The target is a PqqD family protein from an unclassified Rhodococcus.

Target sequence: MSQTFVVEASRVTWTNSGVEIVILDLEGSQYFALNESGCELWPLLVNGTSRDDMIAKLVDEYKISEDVAAQDVDALLDGLLERNIVKVADGSI

Starting nanobody, numbered sequentially along the chain: QVQLVESGGGSVQAGGSLRLSCAASGSISSIYGMAWFRQAPGKGREGVAVIASSTVYRDAVKGRFTISQDNAKNTLYLQMNSLKPEDTAMYYCAAAEATRRGLRALYIDAAAYWGQGTQVTVSS

Here is the predicted structure of the unmutated complex.
């Protein structure tokens, strides 16, 4: 079963410096930064993406194993979901 | 441990300006970036601006407010111009510690340190 994850666009605003994305939570009491690998994944999340697509992106960009990429993707997704920055998109089948 | 102390709040007429300051002390080498939040009566606390490697502003204040730092004084500033009654709120300084999660993914850190706040009141 493949889920689609997407940024809650109404909840956040951000700036990409090229080496970092700085994210401000507009509704909660938090802010974040994503490093260079987050800069590769964040645009996917803005448009809606799957776990597997994010893993493939990291494997392709950094030539790491799928297991290492999966650990990084799962940690990122868990953190973003926990903070309500990302949601599972409606209409997942 | 980090301590944050805000100052510079007050009452002004609409269209006026204020500059808020936040003095940071303690173990400040561990903080990643700093931010301003605000809370109007009966509302939740909302983000206003963040400064780290770059700056981010809430749309409602973009072009009117400027966040900046003076690293020599360990002080965060918020220059607020063209103030509106809807800017009336308690303004809070916040700082977050850098954290690592995963091997190549990011740091996501919620604000770990908060000041006591400084009141800004804008009359029409």
């Amino acid at each position: 079963m493949s889920q689609t994850f997407v940024v809650e666009a109404s909840r956040v605003t951000w700036t990409n410096s090229g080496v970092e994305i700085v994210i401000l939570d507009l509704e909660g009491s938090q802010y974040f930064a994503l490093n260079e690998s987050g800069c590769e994944l964040w645009p996917l999340l803005v448009n809606g993406t799957s776990r597997d697509d994010m893993i493939a992106k990291l494997v392709d960009e950094y030539k790491i194993s799928e297991d290492v990429a999966a650990q990084d993707v799962d940690a990122l997704l868990d953190g973003l979901l926990e903070r309500n920055i990302v949601k599972v998109a409606d209409g997942s089948i | 441990q980090v301590q944050l102390v805000e100052s510079g709040g007050g009452s002004v007429q609409a269209g006026g300006s204020l500059r808020l300051s936040c003095a940071a002390s303690g173990s400040i080498s561990s903080i990643y970036g700093m931010a301003w939040f605000r809370q109007a009566p009966g509302k939740g606390r909302e983000g206003v601006a963040v400064i780290a490697s770059s700056t981010v502003y809430r749309d409602a204040v973009k072009g009117r407010f400027t966040i900046s730092q003076d690293n020599a004084k360990n002080t965060l500033y918020l220059q607020m111009n063209s103030l509106k009654p809807e800017d009336t709120a308690m303004y809070y300084c916040a700082a977050a510690e850098a954290t690592r999660r995963g091997l190549r993914a990011l740091y996501i850190d919620a604000a770990a340190y908060w000041g006591q706040g400084t009141q800004v009141t804008v009359s029409s």

All structures and binding effects described here are computed, and none has been measured in a laboratory.

The starting nanobody serves as the template, and the mutant R58T+A96Y+A110N ranks worse. In the template, R58 hydrogen-bonds to the backbone of target L26, A96 lies against target Y31 with a backbone hydrogen bond, and A110 is peripheral. The mutant cannot be placed reliably on the target. A tyrosine at 96 may crowd Y31, but no swap can be singled out.

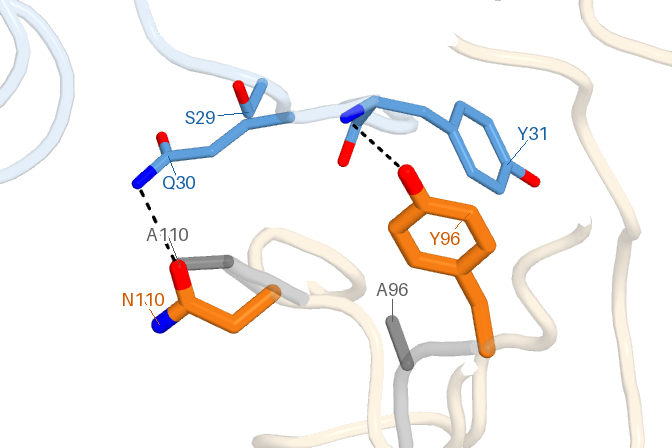
A96Y+A110N near target S29, Q30 and Y31, with old side chains gray, new ones orange and target residues blue. Throughout, dashed lines are the polar contacts of just the one model drawn; the text goes by what most predictions agree on, which may be fewer bonds.

With R104S in CDR3, predicted binding is unchanged. The arginine rests on target Y62 and I64 and has backbone hydrogen bonds with N35, S37 and D72, whereas serine engages only D72. The long side chain appears dispensable here, but the swap is not adopted.

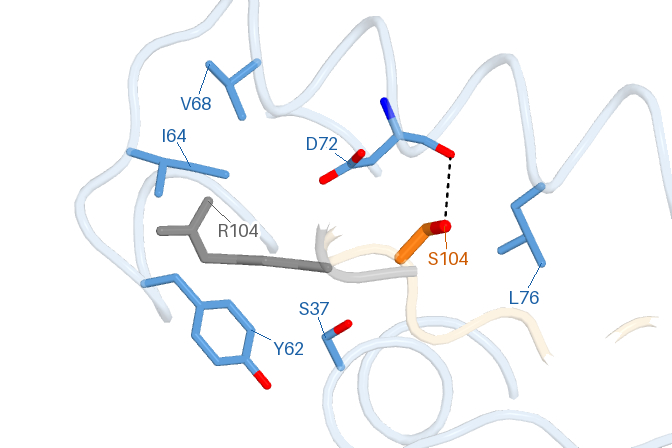
R104S beside target Y62, I64 and D72.

D109F, also in CDR3, ranks level with the template and is set aside. Aspartate only brushes target Y31 and F32, while the new ring settles against F32. Meanwhile, binder L106 loses target L34 and binder I108 loses target R83, so gain and loss may cancel.

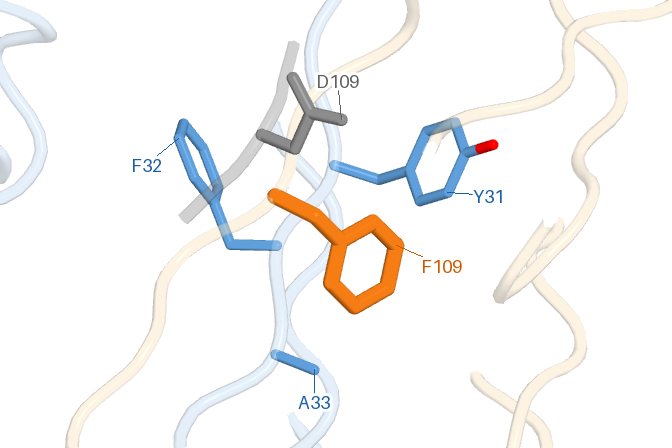
D109F with target Y31, F32 and A33.

The CDR3 swap G102T makes no clear difference to predicted binding. Glycine has no lasting partner, and threonine just grazes target D72, suggesting a position at the rim. Binder S53 gains packing against target E20, but the template stays as it is.

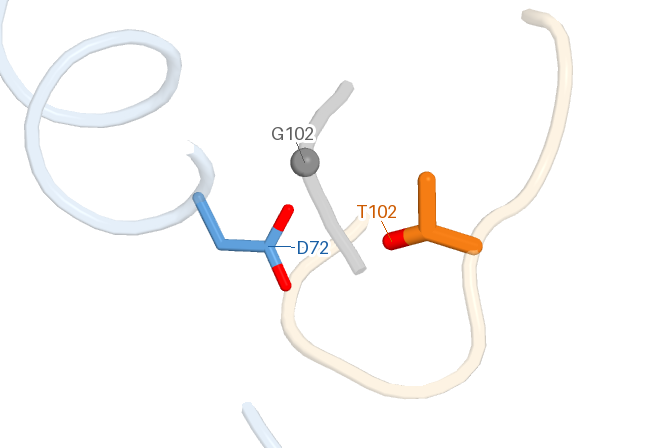
G102T near target D72, with the old binder overlaid on the new pose.

G33S+V56L+A105L is predicted to improve binding and becomes the template. In CDR1, S33 keeps the backbone hydrogen bond to target Y31 and adds a side-chain bond and packing. In CDR2, L56 covers the same strand surface as valine (target T13, W14, T15, V22 and L24) and also reaches I23. In CDR3, L105 trades a backbone bond to target N35 for contact with the helix residues S37 and L76.

Binder R104 also gains a salt bridge to target D72, while binder V50, A52 and T55 give up some contact. Modestly larger side chains plausibly fill the interface better, though the credit belongs to the set as a whole.

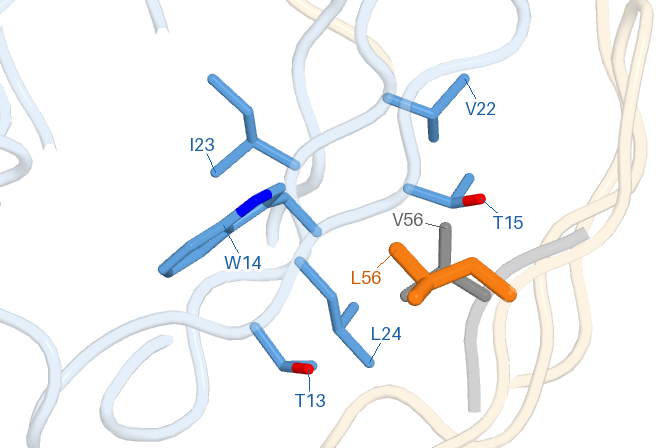
V56L against target T13 to T15 and V22 to L24.

Y32W+S53N+D109L leaves predicted binding unchanged and is not kept. Where Y32 of CDR1 hardly meets target A33, tryptophan leans on it and hydrogen-bonds to E20. In CDR2, N53 still holds target E20 and touches V19, but lacks serine's bond to S17. L109 forfeits the salt bridge that aspartate makes with target R83 in this template. The added packing may simply offset the lost polar contacts.

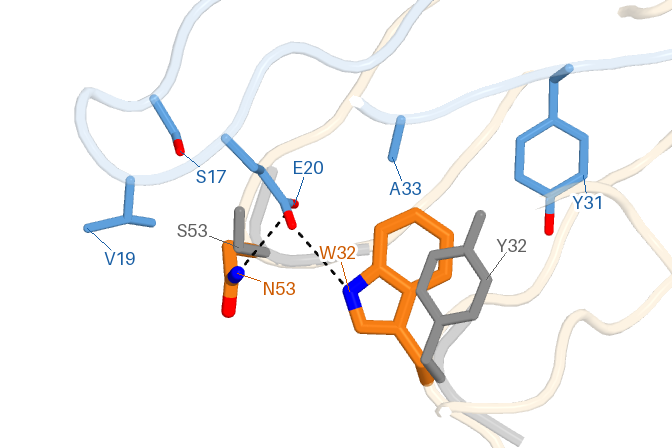
Y32W+S53N with target S17, V19, E20 and A33.

The mutant L56R ranks far worse. Leucine spans the target's strand surface around W14, V22 and L24, and with arginine the model finds no dependable arrangement of the complex. The likely cause is the cost of burying a charge against a largely nonpolar patch.

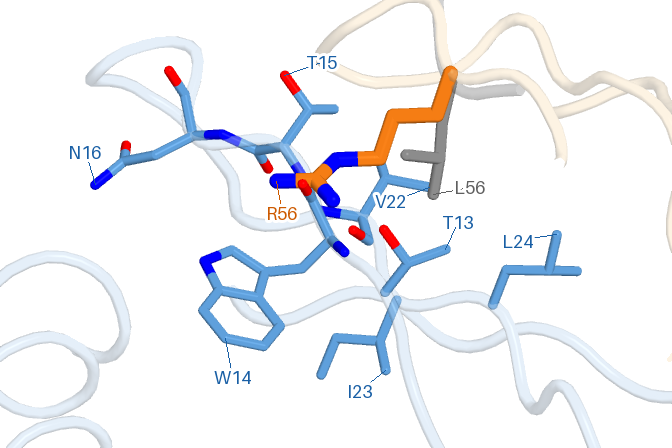
L56R overlaid on the earlier pose, near target W14, V22 and L24.

Predicted binding is reduced for R58S+L103F+R104Y. Serine at 58 loses both the hydrogen bond and the packing with target L26. In CDR3, F103 gains contact with target V68 and a backbone bond to D72. Y104 keeps its backbone bonds but moves from target Y62 toward V68 and cannot form the D72 salt bridge. Since R104S was tolerated earlier, losing R58 is a reasonable suspect, although this mutant does not isolate it.

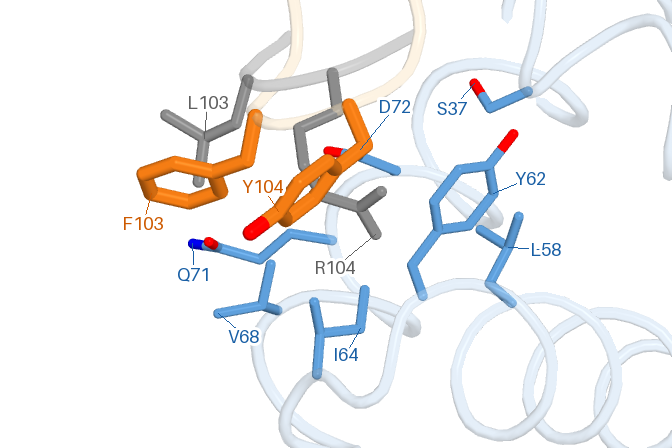
L103F+R104Y among target Y62, I64, V68 and D72.

L103S+L105T+I108R, all in CDR3, gives a poorer predicted binder. Position 103 remains marginal, and T105 retains target L76 while making backbone bonds to N35 and S37. R108 loses the main-chain hydrogen bond between isoleucine and target A33. Each swap replaces a hydrophobic side chain with a polar one, which may seat the loop less well.

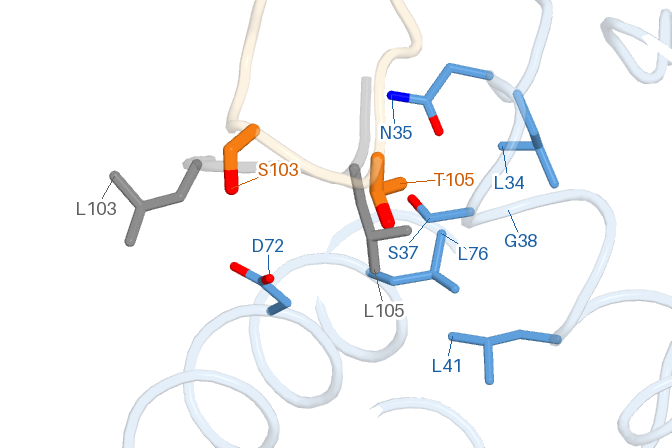
L103S+L105T near target N35, S37, D72 and L76.

Y107W ranks about the same as the template, which keeps its tyrosine. That CDR3 residue touches target L34, whereas tryptophan spreads over F32, L34, L76, G79, L80 and R83. Binder R104 loses its salt bridge to target D72, but the contacts do not really explain why so much extra coverage brings no benefit.

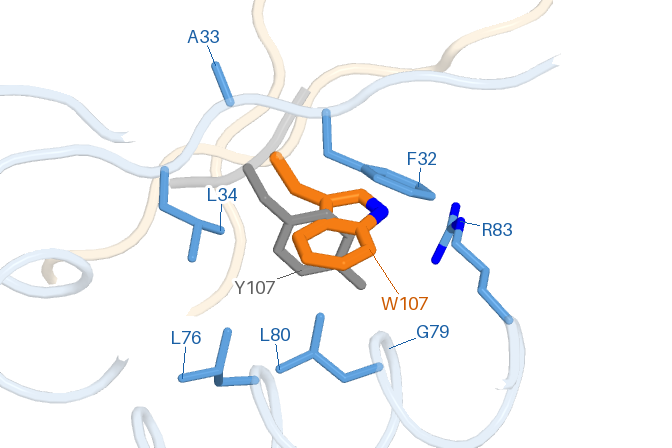
Y107W with target F32, L34, L76, L80 and R83.

S53P is predicted to destabilize the complex. This CDR2 serine hydrogen-bonds to target S17 and E20 and also has a backbone bond with E20, while proline holds no persistent contact. Proline has neither a hydroxyl nor a backbone NH to donate, which probably makes it a poor partner for this acidic loop.

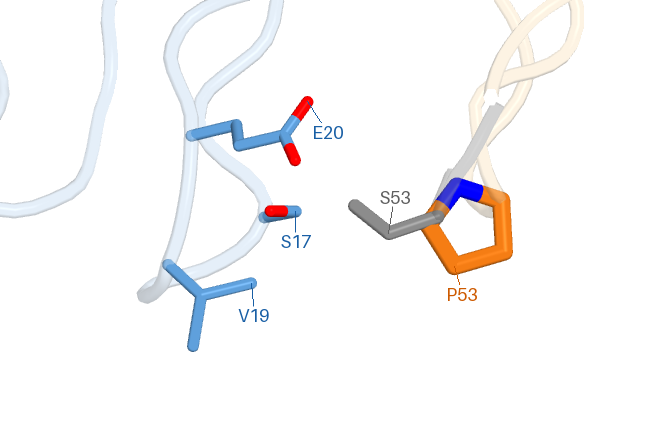
S53P beside target S17, V19 and E20.

A112K, late in CDR3, ranks better and is carried forward. Neither alanine nor lysine stays in contact with the target. The neighbouring binder A111 now lies against target Y31, and the salt bridge from binder R104 to target D72 disappears. Any benefit seems indirect, perhaps through the way the loop sits.

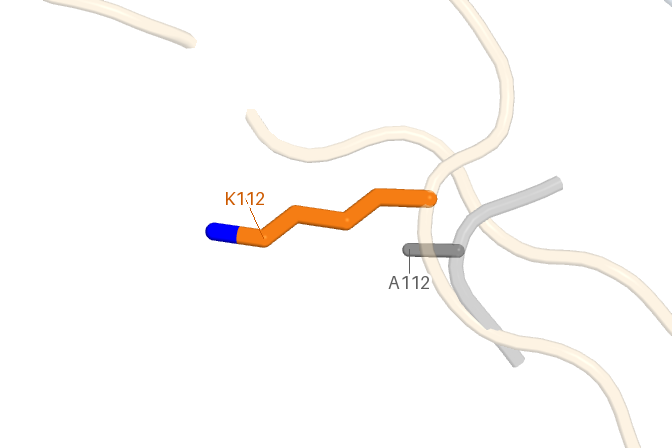
A112K, with no target residue close enough to draw.

On its own, I108R is predicted to impair binding. In the current template, isoleucine occupies a hydrophobic hollow lined by target F32, L34, L76, G79 and L80, with R83 alongside. Arginine gives up that packing and brings its positive charge close to R83. Lost burial and repulsion probably both contribute, and the swap may also have hurt the earlier mutant that contained it.

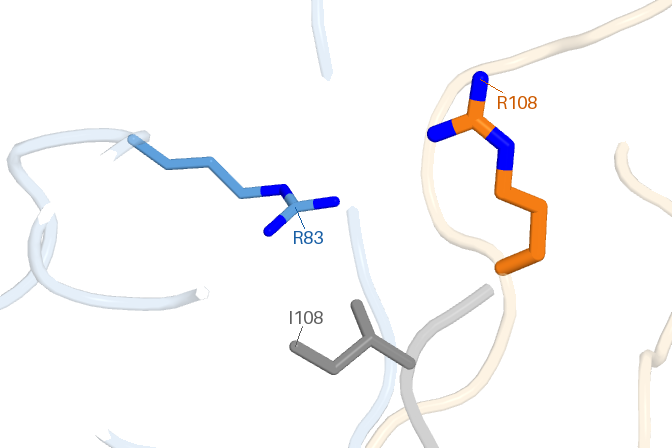
I108R near target R83, with the old binder overlaid on the new pose.

M34I+S53A+R58K is a far poorer predicted binder. Position 34 in CDR1 scarcely reaches target Y31 with either residue. A53 keeps the backbone bond and packing with target E20 but has no hydroxyl to offer S17 or E20. K58 preserves the charge yet loses target L26, suggesting that arginine's reach and hydrogen-bonding geometry matter. How the damage divides among the swaps is unresolved.

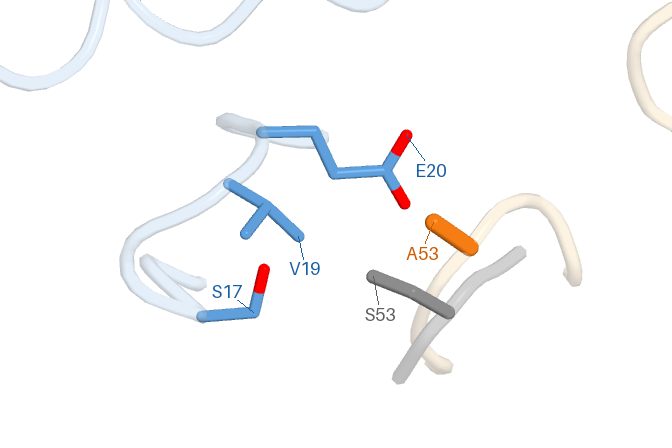
S53A with target S17, V19 and E20.

With L56D, predicted binding is sharply reduced. Leucine's seat on the target strands around W14 and V22 gives way to a complex that cannot be modelled with confidence. Both a positive and a negative residue fare badly here, so the patch most likely needs a nonpolar partner.

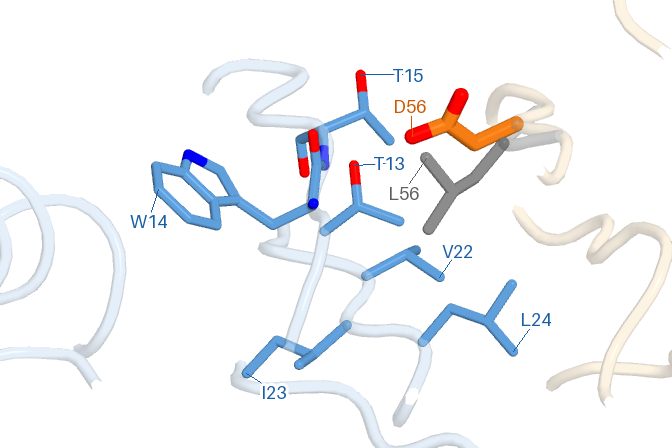
L56D overlaid on the earlier pose, near target W14, V22 and L24.

The CDR2 swap V50T ranks far worse. Valine bridges target V22 and Y31, and threonine keeps only Y31. The two side chains are nearly the same shape, so the size of the penalty points to polarity: a hydroxyl replaces a methyl where it probably sheds water without finding a new hydrogen bond.

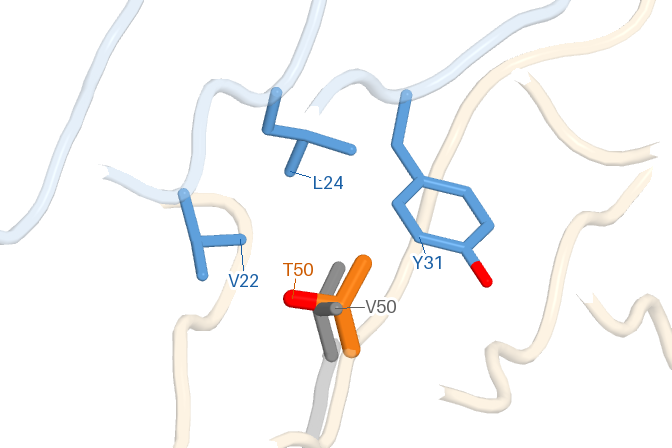
V50T among target V22, L24 and Y31.

Y32S is predicted to stabilize the complex and joins the template. The tyrosine rests on target A33, whereas serine has no regular contact, and binder R104 regains its salt bridge to target D72. The contacts leave the gain largely unexplained, since A112K ranked better while losing that same bridge. Simple relief of bulk is also doubtful, because a mutant containing Y32W was neutral.

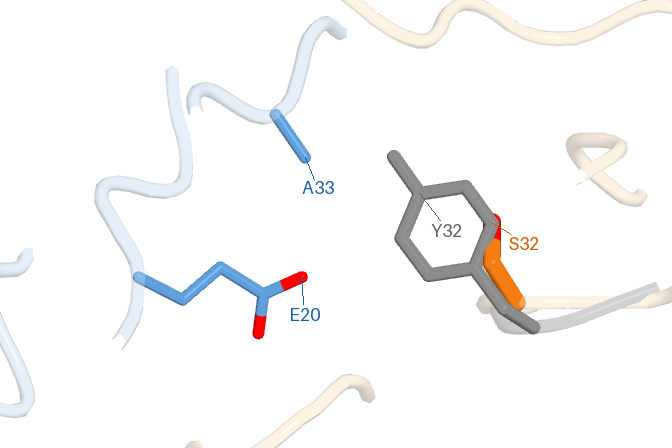
Y32S near target E20 and A33.

For S53Y+L56I+A111V, predicted binding is reduced. Y53 lies across target S17, V19 and E20 but lacks serine's side-chain hydrogen bonds. I56 stays on the strand patch without reaching target I23, and V111 keeps target Y31 but drops a backbone bond to Q30. Binder I108 also slips off target G79. Any of these losses could contribute.

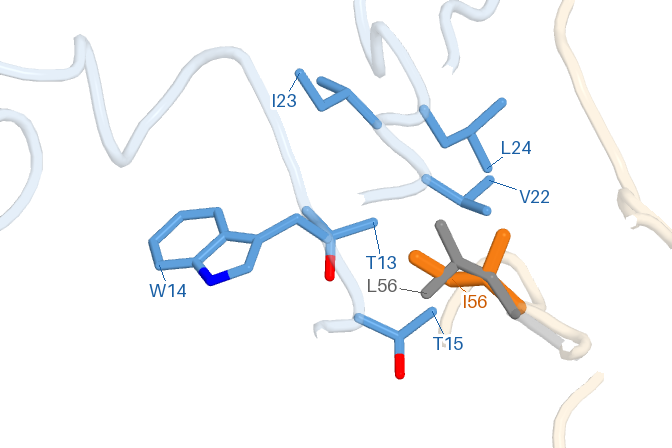
L56I against target T13 to T15 and V22 to L24.

M34V ranks worse than the template. Both residues only skim target Y31, and framework R45 of the binder loses its hydrogen bond to target S29. Position 34 usually points into a nanobody's core, so a shorter, branched side chain may disturb the support beneath the binding face. That would also fit the result for the mutant containing M34I.

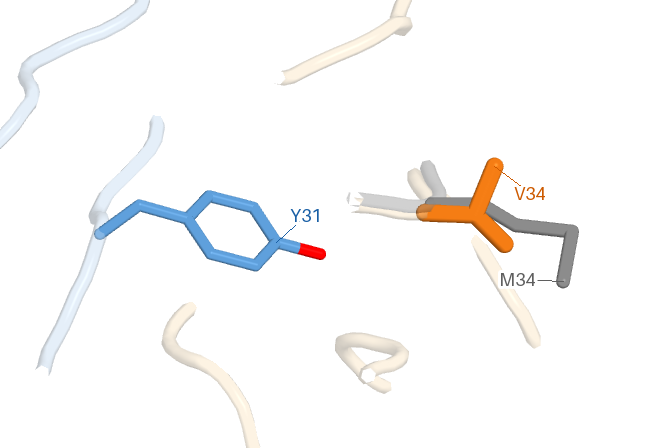
M34V beside target Y31.

The best design carries Y32S+G33S+V56L+A105L+A112K. It ranks far better than the starting nanobody, and its interface is modelled with confidence.

Final sequence: QVQLVESGGGSVQAGGSLRLSCAASGSISSISSMAWFRQAPGKGREGVAVIASSTLYRDAVKGRFTISQDNAKNTLYLQMNSLKPEDTAMYYCAAAEATRRGLRLLYIDAAKYWGQGTQVTVSS

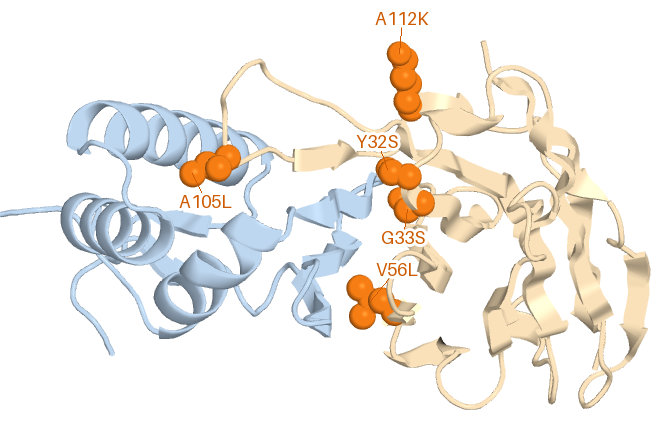
The final complex, with the target pale blue, the binder pale orange and side chains that differ from the start as orange spheres.

The predictions favor a binder that covers the target's strands with close-fitting, mostly nonpolar side chains. Target Y31 is surrounded by binder S33, A35, F37, V50, A96 and A111, most of them small. The clearest preferences are for valine at binder position 50 and leucine at 56, facing the patch around target V22. On the helical side, CDR3 supplies aliphatic bulk: I108 fills the hollow between target F32, L34, L76 and L80, while binder L105 and L106 lie around target S37.

The favored polar anchors are a serine at 53, bonding to target S17 and E20, and probably an arginine at 58 for the backbone of target L26, although R58 was only replaced alongside other swaps. Binder S32, M34 and K112 are preferred despite little direct contact. Positions 102, 104, 107 and 109 each tolerate the single swap tried, without gain.

The changes to avoid are a charge at 56, a hydroxyl at 50, proline at 53, a branched replacement for M34, and arginine at 108 next to target R83. Extra aromatic contact at 107 or 109 is not enough by itself to improve predicted binding.